# Editing a minibinder against a DUF2867 protein

The target was a DUF2867 domain-containing protein from Enterobacterales.

Target sequence: MQTIRAVTLPSESRIAGLFTSPELADAFAITLPSDAPSGVESLARILLETPPLWFRMLLGCRDAFVKPFGIQTSSQLRKKLIDSAAAHIDFFPVISVEPHELVIGENDTHLDFRTSVLVRKCRESNKQEVVVTSVVRCHNTLGKGYILLIAPFHRMVVRSMLKRAARKGWR

Starting minibinder: QKPPPFTPEMAREYLKKIEKAAKEGNLKEALKLTVTFVKRAAKEEDDDPEEAAALAVFVLAAGLLGKPGESYLRLLFGSSPSSQ

Predicted structure:
């Protein structure tokens, strides 16, 4: 079974140096089996469109919880994003697609974020690896406070996404 | 010994109970149901149920913040489409 590795931000990534002093910057890598898709778009869709089952269930619980208060559900937010003209994977805008790196992200009043899926050759083998890199720049104290609180959960979710993709054989 | 596996019917019943509890202002019960449900789902995927429970508490609290909470939920996935 492939091991998920915390790695330094890949210098070849379009987003590794995008923000001068990002409030969040991390990267996680996993070695791909030889029969995995080699295309970055295919790998990004596998990672981003099939989050862990427990997390999908959590969002359902969140929707049930907030619905009586008139707060927008994740389904309603998803519909707004689909109605936009921007290219997206599921619900997030695709910023760029290059042969070995796909970048998604969004700018918001509290923070800007970018996440990339990068495919590269492993340093110590003939196999390929996928690297998921995330960077966040905050615009205000509320954004900074939020990032402090969510950073461990963000890492957990990214690792769970990689683990699920590997368990399913990147299909 | 161990809880029964998930079924679609069980998931729907949990969601109905959570919505009902929230509508009645019983937020403690709604949280308890959410944590229980999410822990079971995480365990079935060999993920850490206590980490999933901690995230469940945070996601519900952030959801009550309205629009700022929704933006932060999108970031939580690093762009996961299901987070919102």
């Amino acid at each position: 079974m492939q091991t998920i590795r915390a790695v330094t931000l890949p210098s070849e990534s379009r987003i590794a140096g995008l923000f001068t002093s990002p409030e969040l910057a991390d990267a996680f890598a996993i070695t791909l089996p030889s029969d995995a898709p080699s295309g970055v778009e295919s790998l990004a869709r596998i990672l981003l469109e099939t989050p862990p089952l427990w997390f999908r269930m959590l969002l359902g619980c969140r929707d049930a919880f907030v619905k009586p208060f008139g707060i927008q559900t994740s389904s309603q937010l998803r519909k707004k994003l689909i109605d936009s003209a921007a290219a997206h994977i599921d619900f997030f805008p695709v910023i760029s697609v290059e042969p070995h790196e796909l970048v998604i992200g969004e700018n918001d009043t509290h923070l800007d974020f970018r996440t990339s899926v990068l495919v590269r050759k492993c340093r110590e083998s003939n196999k390929q690896e996928v690297v998921v890199t995330s960077v966040v720049r905050c615009h205000n104290t509320l954004g900074k406070g939020y990032i402090l609180l969510i950073a461990p959960f963000h890492r957990m979710v990214v690792r769970s996404m990689l683990k699920r993709a590997a368990r399913k054989g990147w299909r | 010994q161990k809880p029964p596996p998930f079924t679609p019917e069980m998931a729907r019943e949990y969601l109905k109970k959570i919505e009902k509890a929230a509508k009645e202002g019983n937020l403690k019960e709604a949280l308890k149901l959410t944590v229980t449900f999410v822990k079971r789902a995480a365990k079935e995927e060999d993920d850490d149920p206590e980490e999933a429970a901690a995230l469940a508490v945070f996601v519900l609290a952030a959801g009550l913040l309205g629009k700022p909470g929704e933006s932060y939920l999108r970031l939580l996935f690093g762009s996961s489409p299901s987070s919102q």

Nothing here was measured in an experiment: all structures and binding effects are computed predictions.

## The fourth helix and the target's F65

We began with A54V+Y72G+L75F, and predicted affinity was about the same. In the binder's fourth helix, F75 reached further hydrophobic partners, including the target's L24 and I150, while G72 gave up the tyrosine's contacts with target G143 and Y146. V54 stayed against target F153. Gain and loss may have cancelled, and the starting design remained the parent, the best so far.

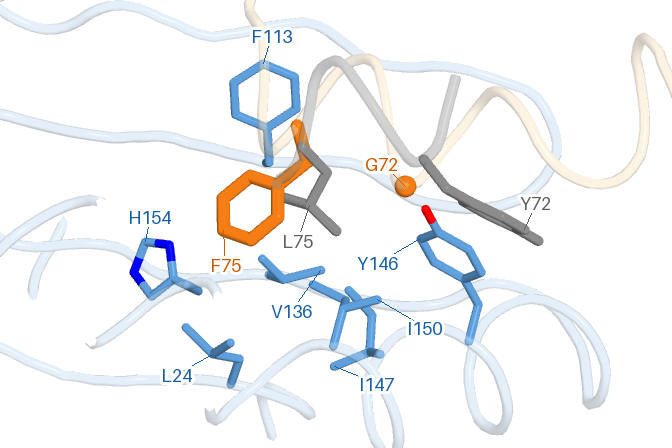
L75F and Y72G near target F113, Y146 and I150, with old side chains gray, new ones orange and target residues blue. Here and below, any dashes link polar atoms that lie close in one sampled model; the text counts only contacts that most of the models share.

With L27A+G78A, predicted binding again hardly moved. Shortening residue 27, in the second helix, removed most of its contact with target F65 and F69, while A78, in the tail, met target F92. The parent stayed.

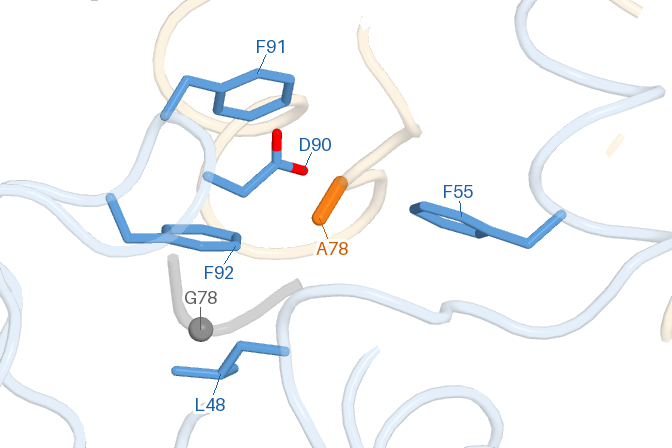
G78A near target F91 and F92, with the old binder laid onto the new pose.

L27R+A30V also left predicted affinity essentially unchanged, and we kept neither edit. R27 still lay against target F65 and F69, adding a hydrogen bond to the F65 backbone, and V30 touched F65 as alanine had. Position 27 thus seemed tolerant.

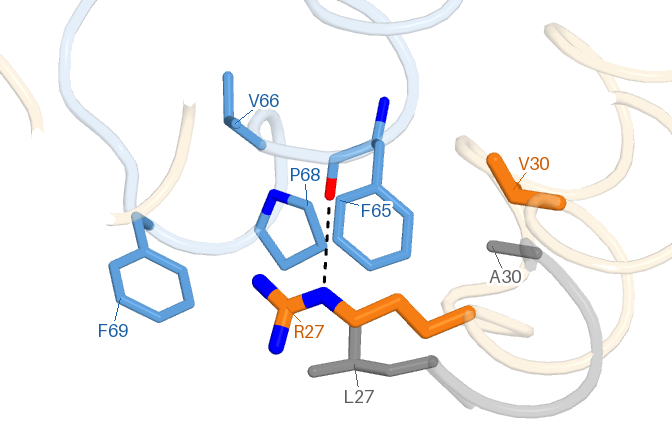
L27R and A30V beside target F65 and F69.

Next came L75F+S82L, and predicted binding was stronger. The ring of F75 traded the target's L111 and I147 for L24, S134, I150 and H154, retaining F113 and V136. L82, like the serine, found no lasting partner. Fuller filling of a largely hydrophobic pocket is the likely explanation, this time with the binder's Y72 intact, though F75 was never tested alone. This became the parent.

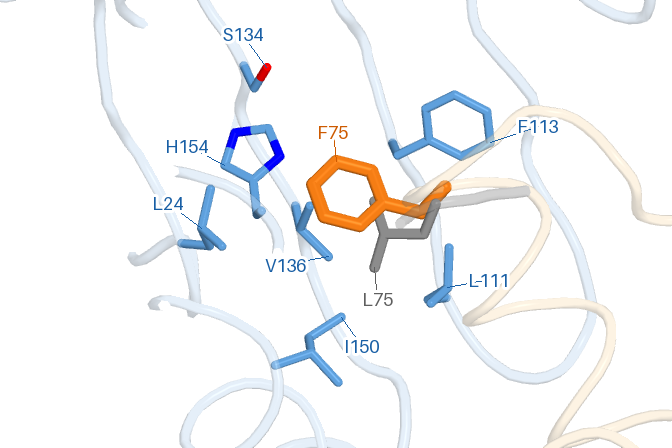
L75F among target L24, F113, V136, I150 and H154.

## The third helix and the salt bridge to the target's E106

F58V+L64V+R74F lowered predicted affinity and was dropped. Both valines shortened the third helix's reach: residue 58 lost target Y146 and I150, and residue 64 lost target F69. F74 lay against target R62 and L77 but could not replace arginine's salt bridge to target E106. Any of these losses could have mattered.

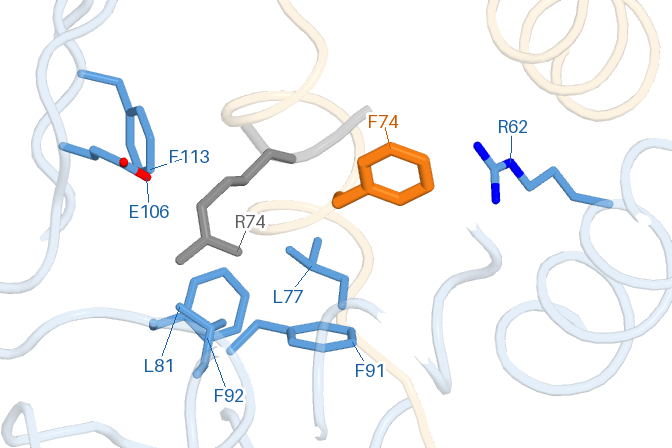
R74F near target R62, L77, F91 and E106.

Predicted binding was far weaker with A52Q+R74K, so the parent stood. K74 preserved the salt bridge, though not the contact with target F91. Q52 still touched target W54, but the binder's V38 and E45 lost their hold on that tryptophan. Perhaps the longer glutamine crowded it.

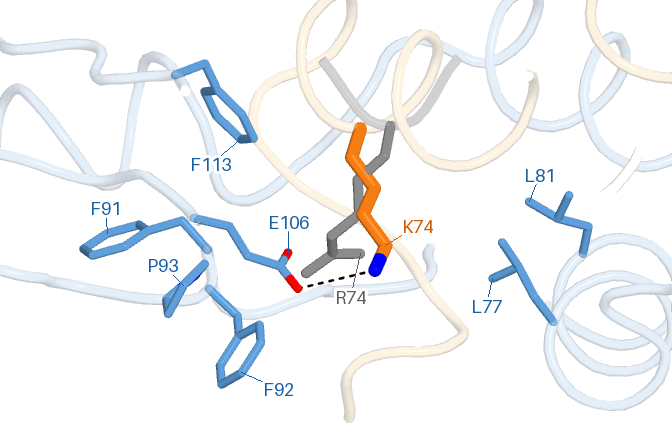
R74K near target F91 and E106.

For L60E+F75M, predicted affinity was much lower, and we discarded both edits. E60 hydrogen-bonded to the backbone of target R62, yet put a charge against target F65, where leucine had been. Flexible M75 no longer reached target L24 or S134. Either the poorly suited charge or the emptier pocket could have been costly.

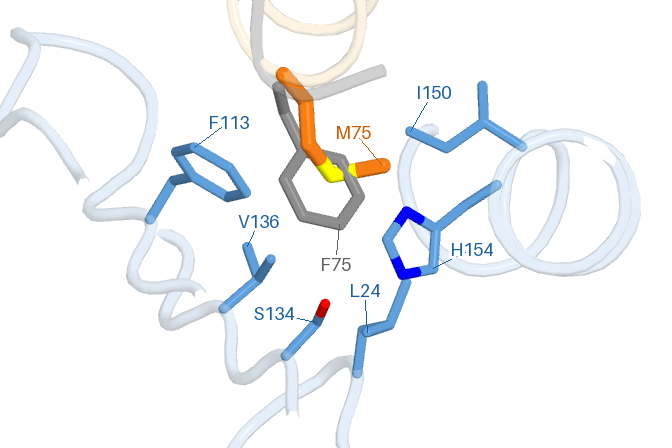
F75M among target L24, F113, S134 and V136.

S71N+R74F+F77W weakened predicted binding and was set aside. The pose shifted: N71 lost serine's hydrogen bond to target D108, F74 left target E106 for I150, and the bulkier W77 kept target F55 and V157 while reaching P52, S160 and M161. The binder's Y72 also lost target L111 and Y146, so the fourth helix appeared to have been dislodged.

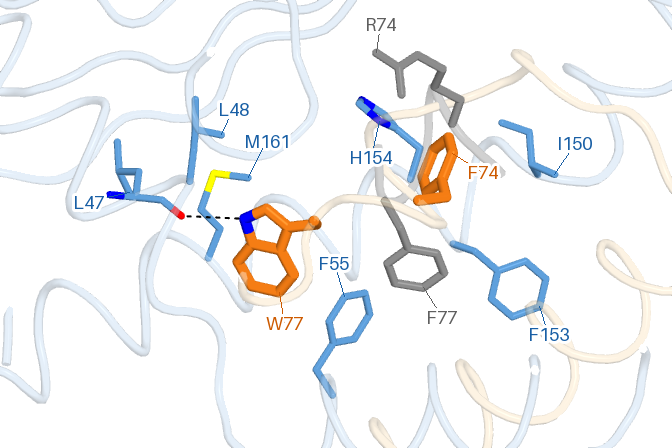
F77W and R74F near target F55, I150 and M161.

A56Q+L60I+G63V gave far lower predicted affinity and went no further. The complex could not be placed reliably, leaving no new contacts to interpret. In the parent, the binder's A56 and G63 only grazed the target around L58 and V66, and L60 lay against target R62 and F65. Larger or beta-branched side chains may not have fitted there.

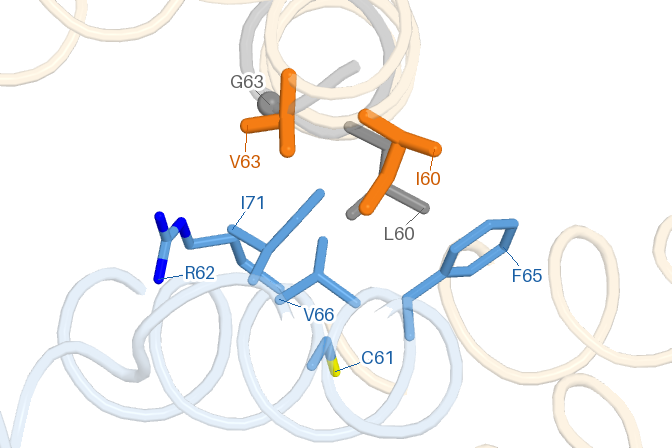
L60I and G63V near target R62, F65 and V66.

## The tail and the edges of the interface

With E19I+E51M+G78M, predicted binding was weaker, and the parent was retained. M51 added the target's P152 and F153, and M78 reached target F92, T115 and H154. In the first helix, however, I19 forfeited the salt bridge to target K67, and the binder's L15 and I18 lost contacts. Extra hydrophobic surface apparently failed to compensate.

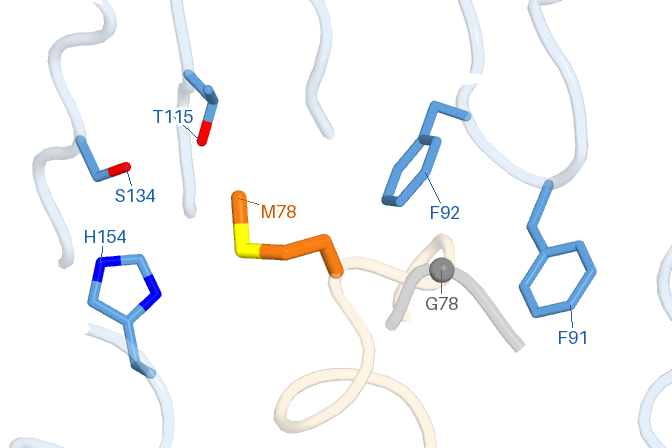
G78M near target F92, T115 and H154.

With A41V+S71E+P81L, predicted affinity was far higher. V41, in the second helix, extended alanine's contact with target W54 to L53 and M57. E71 replaced serine's hydrogen bond to target D108 with bonds to the backbone of target T109, H110 and L111, and to the H110 side chain. That put two negative charges close together, but the binder's K67 now formed a salt bridge with D108, possibly easing the repulsion.

In the tail, L81 found target L59, where proline had no consistent partner, and the binder's L82 met target R78. We could not divide the credit, and all three edits entered the new parent.

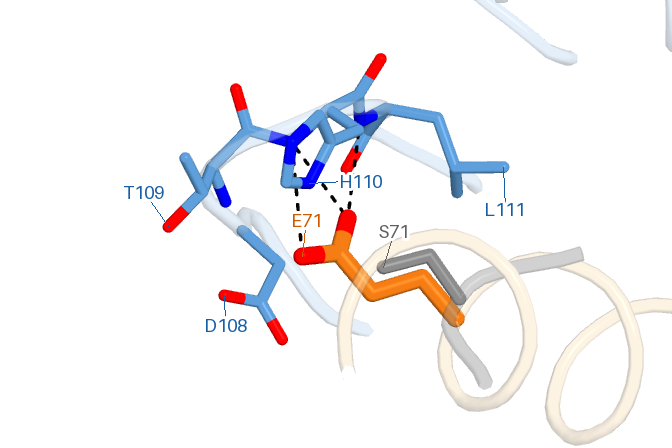
S71E beside target D108, T109, H110 and L111.

## The target's W54 helix and its surroundings

L15F+L60M+A62H reduced predicted affinity and was not kept. F15 touched target G60 and C61, and M60 touched target R62 and F65, just as the leucines had. H62 made fuller contact with target Y146. These contacts did not explain the decline, although the binder's E19 did lose its salt bridge to target K67.

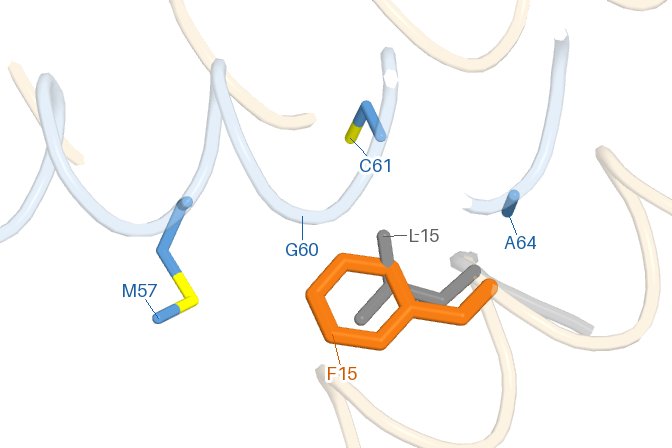
L15F near target G60 and C61.

Under L15F+A52Q, predicted binding was much weaker, leaving the parent in place. F15 again gained no partners. Q52 added target M156 to its W54 contact, but once more the binder's V38 and E45 came away from W54.

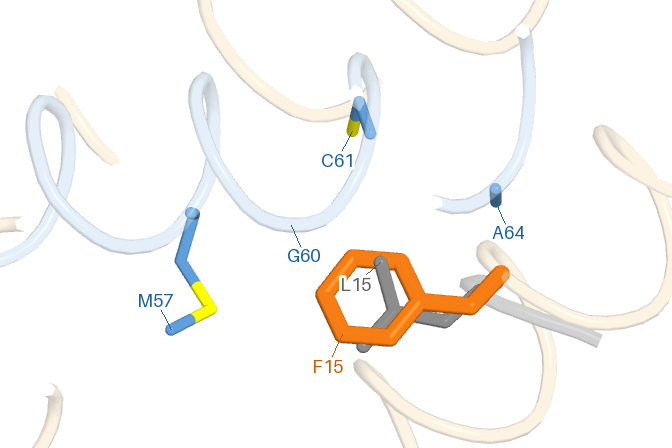
L15F beside target M57, G60, C61 and A64.

A52Q+S80Y likewise brought a large fall in predicted affinity and was rejected. Y80, in the tail, spread from target P51 onto L48, P52 and F55, but the binder's V38 and A42 lost target W54. Every design carrying Q52 had now fared badly, whatever its companion edit, suggesting that this position needed to stay small.

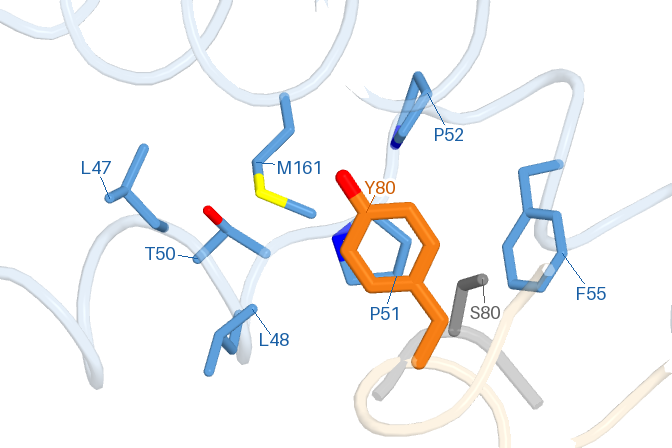
S80Y near target L48, P51, P52 and F55.

Predicted binding was far weaker for A54E+L55N, which we also dropped. The binder's L55 had nestled among target W54, L58, F153 and M156, and N55 retained only W54. Binder E54 touched target M156 rather than F153. Polar side chains probably suited this hydrophobic patch poorly.

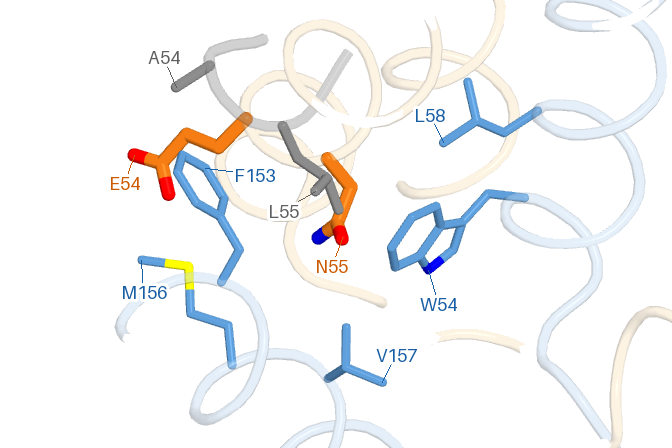
L55N and A54E near target W54, L58, F153 and M156.

## What the target wants

The best design overall carried A41V+S71E+L75F+P81L+S82L, and its predicted affinity was far higher than the start's.

Final sequence: QKPPPFTPEMAREYLKKIEKAAKEGNLKEALKLTVTFVKRVAKEEDDDPEEAAALAVFVLAAGLLGKPGEEYLRFLFGSSLLSQ

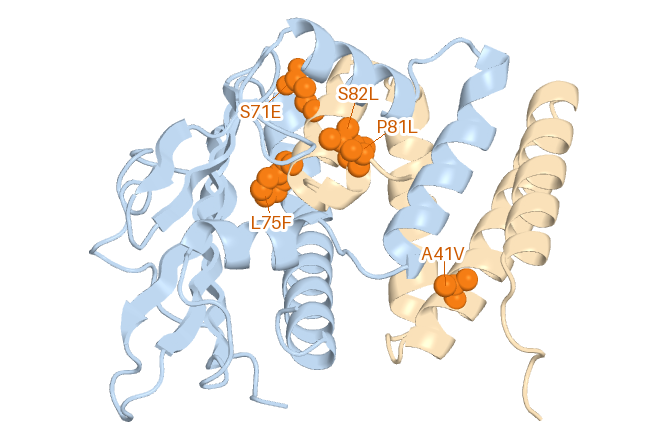
The final complex, with the target pale blue, the binder pale orange and side chains changed from the start as orange spheres.

Although edits were always tested in groups, the predictions favored a hydrophobic center: binder V38, V41, a small A52 and L55 around target W54; F58 against target F153; L60 and L64 against target F65; and aromatic F75 in the pocket by target F113 and V136. In the tail, they favored L81 against target L59.

Around that center, they favored specific polar partners: binder E71 for the target's T109–L111 loop, R74 for target E106 and E19 for target K67. Binder E45 and D47, never edited, paired with target R164 and K163.

The predictions argued against glutamine at binder position 52, polar or charged residues at 54, 55 and 60, bulk at 15, 56 and 63, and trading salt bridges for hydrophobic contact. Position 27 appeared the most forgiving.